# Reading a Peroxiredoxin Surface: A Binder Self-Test

The target is a thioredoxin-dependent peroxiredoxin, an enzyme that breaks down peroxides. The site poses a mixed chemical problem. Target residues Leu108, Leu111, Leu112 and Ile47 offer greasy surface, while Ser134, Asn136 and exposed backbone ask for polar partners, and Pro137 and Met138 lie close by. A binder has to satisfy both kinds of surface at once.

The structures and the verdicts below all come from computation; nothing here has been measured at the bench.

Target sequence: MSLQVGQPAPDFTRRSDDGRTVSLQERRGQWTVLYFYPRASSAGCSIEAQRFEAALPEFERHGAQVIGVSTDTEARQARFRDTCSLTFPLIPDSDRSLAQAYGVIGGLSGLLGMTSRATFLIDPHGTVTWIHRSANPMTHVTGALKELEAAPRTGAATS

The binder is a 73-residue helical miniprotein. Its helix 1 runs along the 134–138 loop and Leu108, and its helix 3 covers Ala43, Ile47 and the leucines.

Starting binder sequence: HLTPEELIEMYAYQYYSKVDELDEAFKNGDKKLTRKVIRQMYKIYKKVKLFPEHPLYLDVKNMIIFLYKNIMN

Each mutant is compared with the incumbent, the best design so far, which at first is the starting design. Try to answer each question before reading on.

## The Third Helix and the Loop Before It

Does changing proline 55 to tyrosine together with phenylalanine 66 to aspartate strengthen or weaken the complex with the target?

Prediction: Weakens it, so the starting design remains the incumbent. In the loop before helix 3, proline 55 only grazes the target's Ala43, whereas tyrosine 55 rests against Ala43, Gly44 and Ile47. On helix 3, phenylalanine 66 covers Leu111 and Leu112; aspartate 66 instead forms a salt bridge with the target's Arg39. The pose shifts, and binder Asp20 loses its hydrogen bond to Ser134. A charged side chain probably suits the leucine patch poorly, but the two edits cannot be separated here.

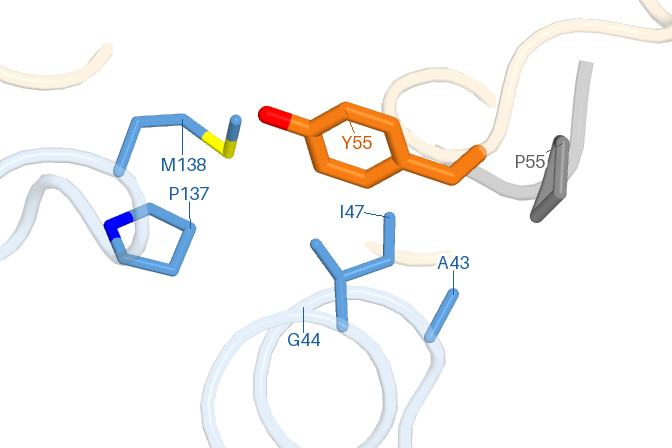
Proline 55 to tyrosine, near target residues Ala43, Gly44, Ile47, Pro137 and Met138, with the old side chain gray, the new one orange and the target's residues blue. In every panel, a dashed line is a polar contact in that particular model; the text follows the consensus of the predictions, so the two can differ.

## Along the First Helix

Tighter or looser binding after tyrosine 13 to asparagine and serine 17 to glutamate, made together?

Prediction: Tighter, and this mutant becomes the incumbent. Tyrosine 13 lies against the target's Asn136, Met138 and Thr139; asparagine 13 swaps that broad contact for a hydrogen bond to Asn136. Residue 17 has no steady target contact before or after. A small polar side chain plausibly suits polar Asn136, but the gain belongs to the pair, not to either edit alone.

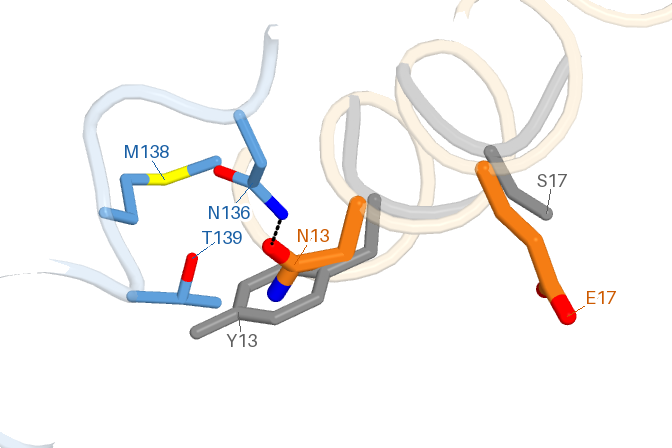
Tyrosine 13 to asparagine and serine 17 to glutamate, with target residues Asn136, Met138 and Thr139.

Describe the change in predicted affinity resulting from lysine 27 to leucine.

Prediction: Predicted affinity falls, and the incumbent stays. Both side chains contact the target's Gly107 from helix 1. Elsewhere, binder Leu67 gains contact with Leu108, but Glu9 loses its salt bridge with Arg51 and Phe66 loses Leu111. Those losses may outweigh the gain, though the contact at position 27 itself does not explain the result.

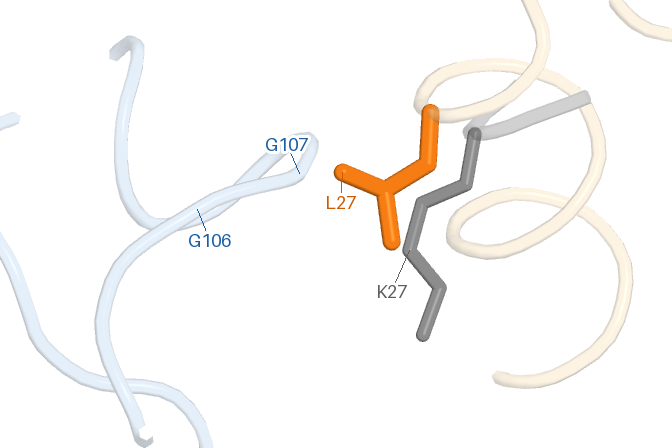
Lysine 27 to leucine, with target residues Gly106 and Gly107.

I'm curious, and would appreciate your insight, about whether leucine 22 to threonine leaves the target bound more firmly than the incumbent does.

Prediction: Yes, more firmly, and threonine 22 is carried forward. Leucine and threonine both touch the target's Leu108 from helix 1, so that contact survives the edit. What changes is that binder Leu67, on helix 3, now reaches Leu108 too. The smaller threonine may leave room for it, although the same Leu67 contact appeared in the leucine 27 mutant without bringing a gain.

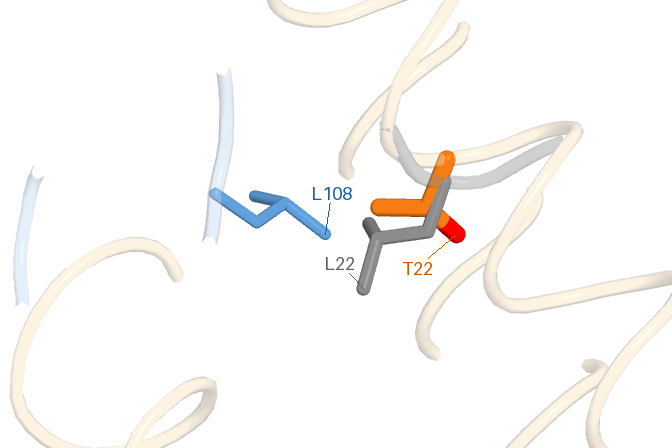
Leucine 22 to threonine, with target residue Leu108.

## Toward Arg39 and Asn136

Could asparagine 62 to glutamate give the binder a tighter hold on the target?

Prediction: No, the hold stays similar, and the incumbent keeps asparagine. On helix 3, asparagine 62 has no steady target contact, while glutamate 62 forms a salt bridge with the target's Arg39. The charges match well, yet the new pair seems to add little, perhaps because both groups were already comfortable in water.

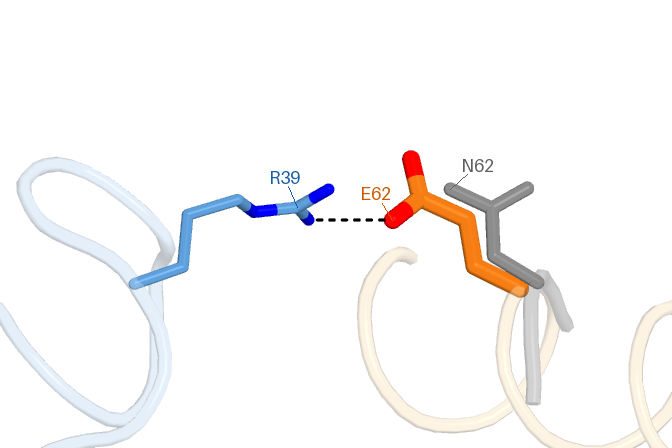
Asparagine 62 to glutamate, with target residue Arg39.

Is the arginine 35 to lysine variant worth synthesizing if my goal is tighter binding?

Prediction: Probably not; binding looks unchanged, and the incumbent stands. Residue 35 sits on helix 2 and touches nothing steadily on the target in either form. The edit also keeps the positive charge, so a flat result is unsurprising.

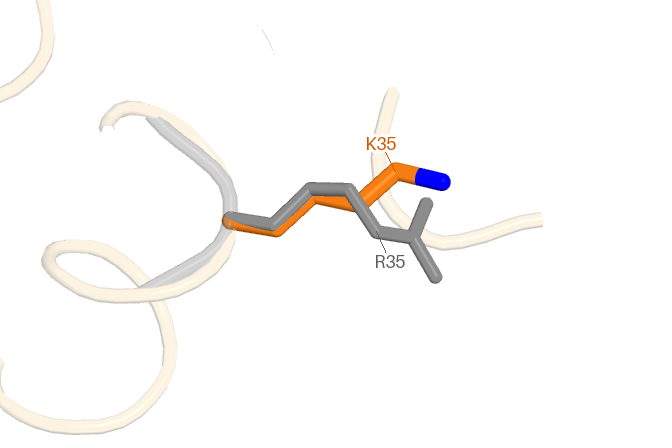
Arginine 35 to lysine, with no target residue close enough to be drawn.

Does returning asparagine 13 to tyrosine, combined with asparagine 62 to glutamate, strengthen or weaken the complex with the target?

Prediction: Does neither, so the incumbent is unchanged. Asparagine 13 gives up its hydrogen bond to the target's Asn136, and tyrosine 13 rests on Met138 and Thr139 instead. Glutamate 62 again pairs with Arg39, and binder Asp59 gains a hydrogen bond to the backbone of Ala43. One kind of contact may be standing in for another at position 13, which leaves open how much asparagine 13 contributed to the earlier gain.

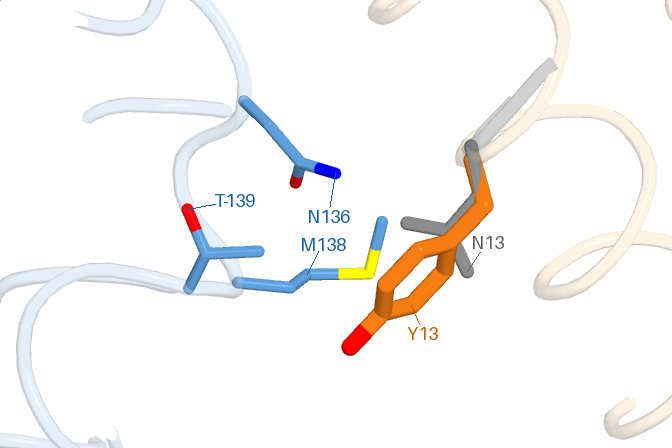
Asparagine 13 to tyrosine, with target residues Asn136, Met138 and Thr139.

## The Loop from Ser134 to Met138

Tighter or looser binding after glutamate 9 to aspartate and tyrosine 16 to histidine?

Prediction: Looser, by a large margin, and the incumbent holds its place. In the incumbent, glutamate 9 touches the target's Met138, and tyrosine 16 spreads over Ala135, Asn136, Pro137 and Met138. The model cannot settle on a placement for the mutant, so it offers no reliable new contacts. Histidine is smaller and more polar than tyrosine and may cover this loop less well, but the shortened acid at position 9 could share the blame.

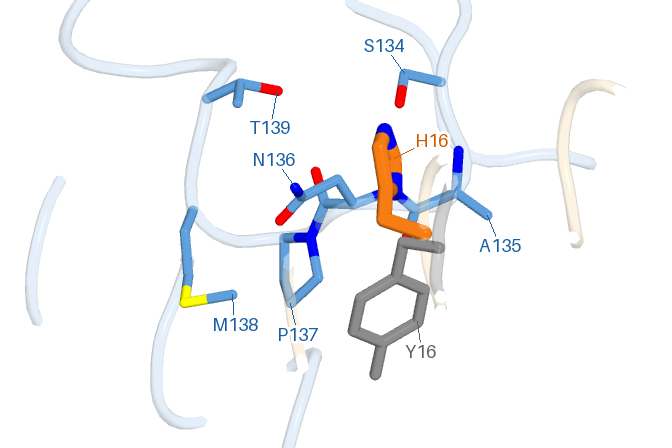
Tyrosine 16 to histidine, laid onto the earlier design's pose, with target residues Ser134, Ala135, Asn136, Pro137, Met138 and Thr139.

Describe the change in predicted affinity resulting from aspartate 20 to tyrosine plus isoleucine 71 to histidine.

Prediction: Predicted affinity falls sharply, and the incumbent remains. Aspartate 20, on helix 1, hydrogen-bonds to the target's Ser134 and to the backbone of Ala135. Isoleucine 71, on helix 3, merely grazes Leu108 and Leu111. The mutant's pose is too uncertain to read. Tyrosine is bulkier than aspartate and lacks its charge, so it may not replace those polar contacts, though the pairing leaves each edit's share unknown.

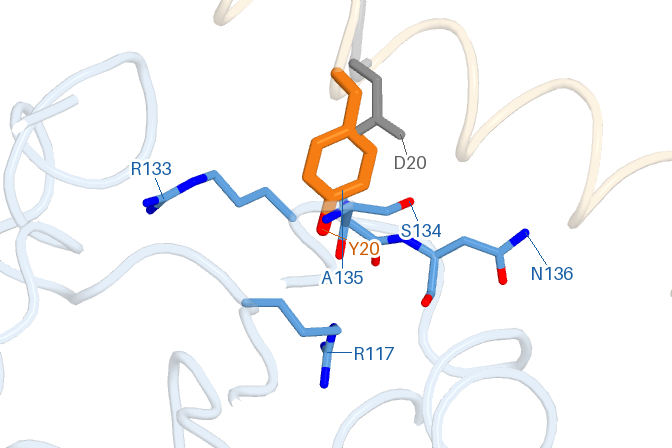
Aspartate 20 to tyrosine, laid onto the earlier design's pose, with target residues Arg117, Arg133, Ser134, Ala135 and Asn136.

## Between the Leucine Patch and the Loop

I'm curious, and would appreciate your insight, about whether methionine 63 to glutamate leaves the target bound more firmly than the incumbent does.

Prediction: No, just as firmly, so nothing is carried forward. Residue 63, on helix 3, has no steady target contact in either form. Binder Asp59 gains a hydrogen bond to the backbone of the target's Ala43, but that does not register as an improvement. A position pointing at nothing in particular probably has little say.

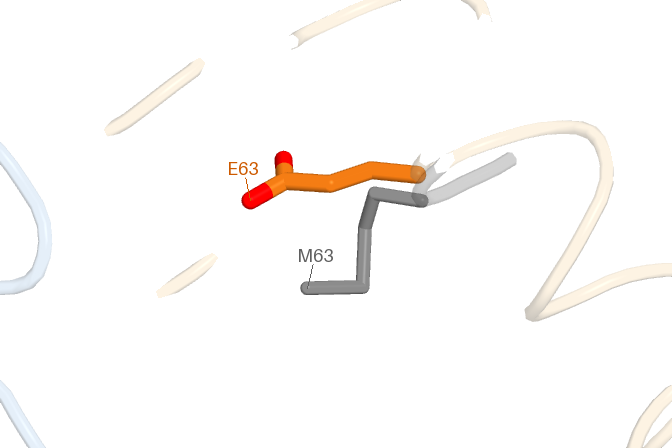
Methionine 63 to glutamate, with no target residue close enough to be drawn.

Could tyrosine 16 to asparagine, along with aspartate 23 to phenylalanine, give the binder a tighter hold on the target?

Prediction: No, a much looser hold, and the incumbent stays. Tyrosine 16 covers the target's Ala135 to Met138, while aspartate 23 touches Leu108 and hydrogen-bonds to its backbone. No trustworthy placement emerges for the mutant. Asparagine lacks the aromatic ring and phenylalanine cannot make aspartate's hydrogen bond, so either edit could be responsible.

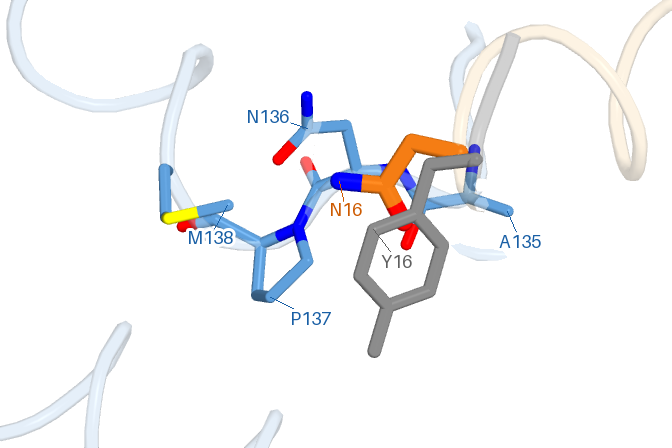
Tyrosine 16 to asparagine, laid onto the earlier design's pose, with target residues Ala135, Asn136, Pro137 and Met138.

Is the leucine 67 to glycine variant worth synthesizing if my goal is tighter binding?

Prediction: No, it probably binds worse, and leucine 67 stays in the incumbent. Leucine 67 rests on the target's Leu108 from helix 3; glycine has no side chain to do so. Binder Pro55, Asp59 and Ile71 pick up contacts with Ile47, Gly44 and Leu108 respectively, but Asp23 loses its packing against Leu108. The new contacts apparently do not make up for the missing greasy side chain.

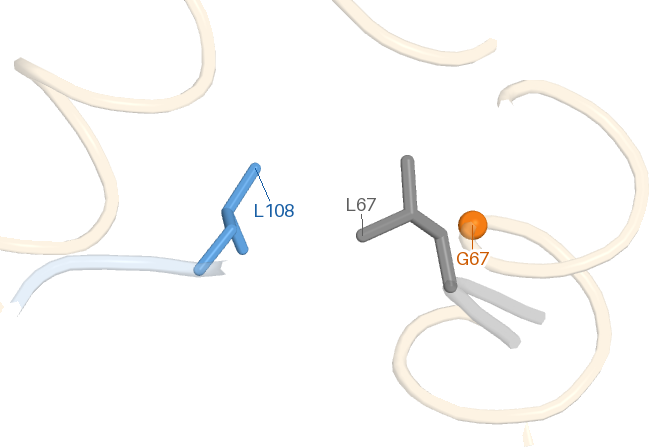
Leucine 67 to glycine, with target residue Leu108.

Does tyrosine 16 to threonine strengthen or weaken the complex with the target?

Prediction: Weakens it severely, and the incumbent is kept. This mutant changes position 16 alone. Tyrosine 16 lies across the target's Ala135, Asn136, Pro137 and Met138, and with threonine the model finds no dependable pose. Threonine is small and has no ring, so it likely leaves much of that loop uncovered.

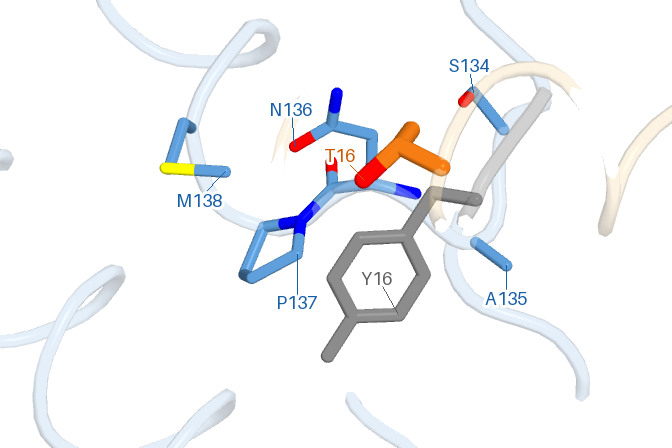
Tyrosine 16 to threonine, laid onto the earlier design's pose, with target residues Ser134, Ala135, Asn136, Pro137 and Met138.

Tighter or looser binding after phenylalanine 66 to valine?

Prediction: Neither, really, and the incumbent retains phenylalanine. Phenylalanine 66 contacts the target's Leu111 and Leu112; valine 66 keeps only Leu112, while binder Ile71 takes up Leu111. Valine is smaller but still greasy, and its neighbor seems to cover the difference.

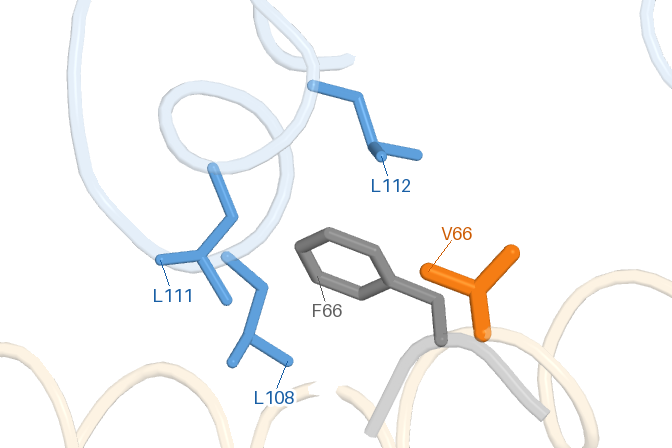
Phenylalanine 66 to valine, with target residues Leu108, Leu111 and Leu112.

## Met138, Arg39 and Ser134

Describe the change in predicted affinity resulting from alanine 12 to leucine.

Prediction: Predicted affinity rises, and leucine 12 enters the incumbent. On helix 1, both alanine and leucine make only a marginal contact with the target's Met138. Elsewhere, binder Leu56 gains contact with Pro137 while Asp59 loses its packing on Ala43. The larger greasy side chain may help indirectly, but these contacts do not fully explain the gain.

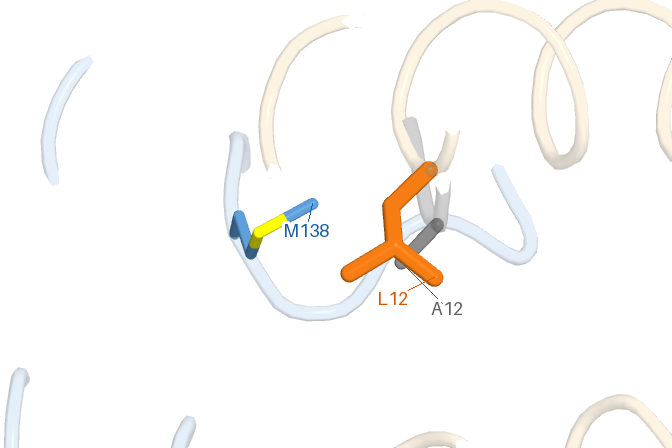
Alanine 12 to leucine, with target residue Met138.

I'm curious, and would appreciate your insight, about whether asparagine 62 to glutamate, now tested beside leucine 12, leaves the target bound more firmly than the incumbent does.

Prediction: No, just as firmly, and asparagine 62 remains. Glutamate 62 again forms its salt bridge with the target's Arg39, and binder Asp59 regains contact with Ala43. As before, the added charge pair seems to be worth little overall.

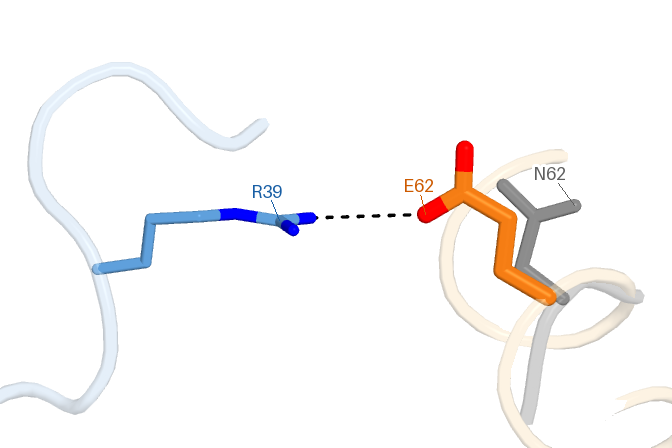
Asparagine 62 to glutamate, with target residue Arg39.

Could valine 48 to isoleucine give the binder a tighter hold on the target?

Prediction: No, the hold stays similar, and the incumbent is unchanged. Residue 48, on helix 2, makes no steady target contact in either form. The edit adds only a little greasy bulk away from the interface.

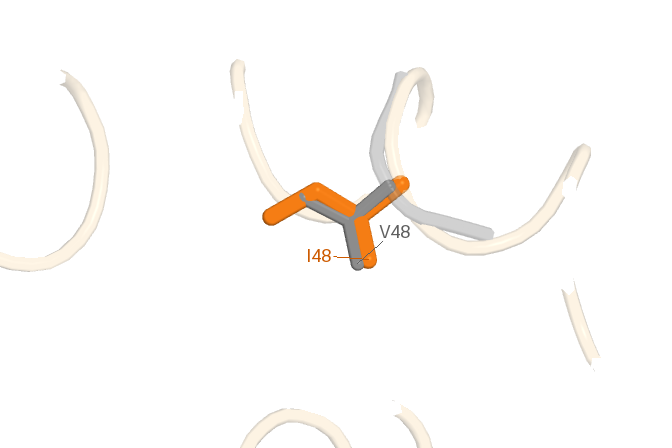
Valine 48 to isoleucine, with no target residue close enough to be drawn.

Is the aspartate 20 to arginine variant worth synthesizing if my goal is tighter binding?

Prediction: No, it probably binds far worse, and the incumbent keeps aspartate. Aspartate 20 hydrogen-bonds to the target's Ser134 and to the backbone of Ala135; arginine 20 holds no steady contact at all, and binder Leu56 also loses Ala43. Reversing the charge and lengthening the side chain likely spoils a spot that suits a short acid.

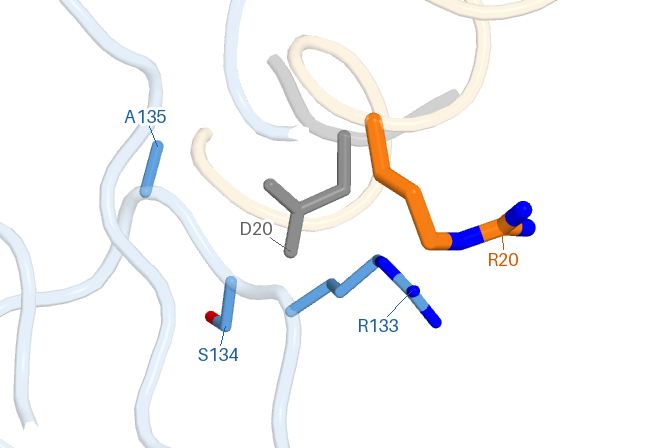
Aspartate 20 to arginine, with target residues Arg133, Ser134 and Ala135.

## What This Target Wants from a Binder

The best design overall is the incumbent that gained leucine 12. It also carries asparagine 13, glutamate 17 and threonine 22, and it is predicted to bind far better than the starting design.

Final binder sequence: HLTPEELIEMYLNQYYEKVDETDEAFKNGDKKLTRKVIRQMYKIYKKVKLFPEHPLYLDVKNMIIFLYKNIMN

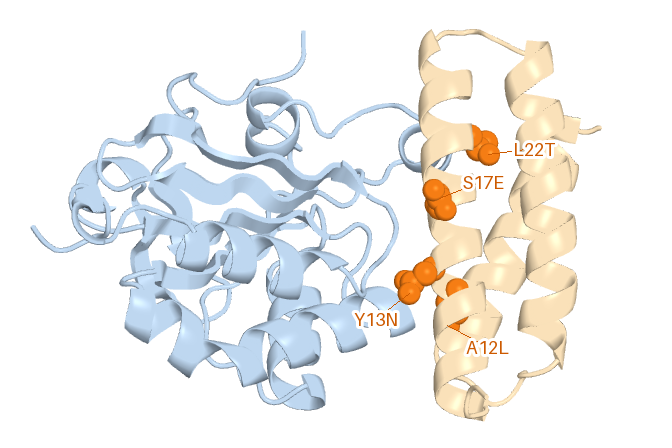
The whole final complex, with the target pale blue, the binder pale orange and the side chains that differ from the start shown as orange spheres.

The predictions favor an aromatic tyrosine at position 16, spread over the target's Ala135 to Met138. Threonine alone is far worse there, and histidine and asparagine fare just as badly, though each came with a second edit. They also favor a short acid at position 20, facing Ser134 and the backbone of Ala135: arginine alone is far worse, and so is tyrosine in a paired mutant.

Against the leucine patch, greasy side chains on helix 3 look best. Leucine 67 matters more than glycine can replace, while position 66 accepts phenylalanine or valine; aspartate there belongs to a losing pair. On helix 1, threonine is preferred to leucine at position 22, lysine to leucine at position 27, and leucine to alanine at position 12, even though the contacts explain these preferences only in part. Position 13 seems tolerant, since asparagine and tyrosine come out about level once threonine 22 is in place.

The predictions advise against removing the ring at 16, replacing the acid at 20 or stripping the side chain at 67. They also suggest not expecting much from a salt bridge to Arg39, or from the edits tried at positions 35, 48 and 63, which lie out of steady reach of the target.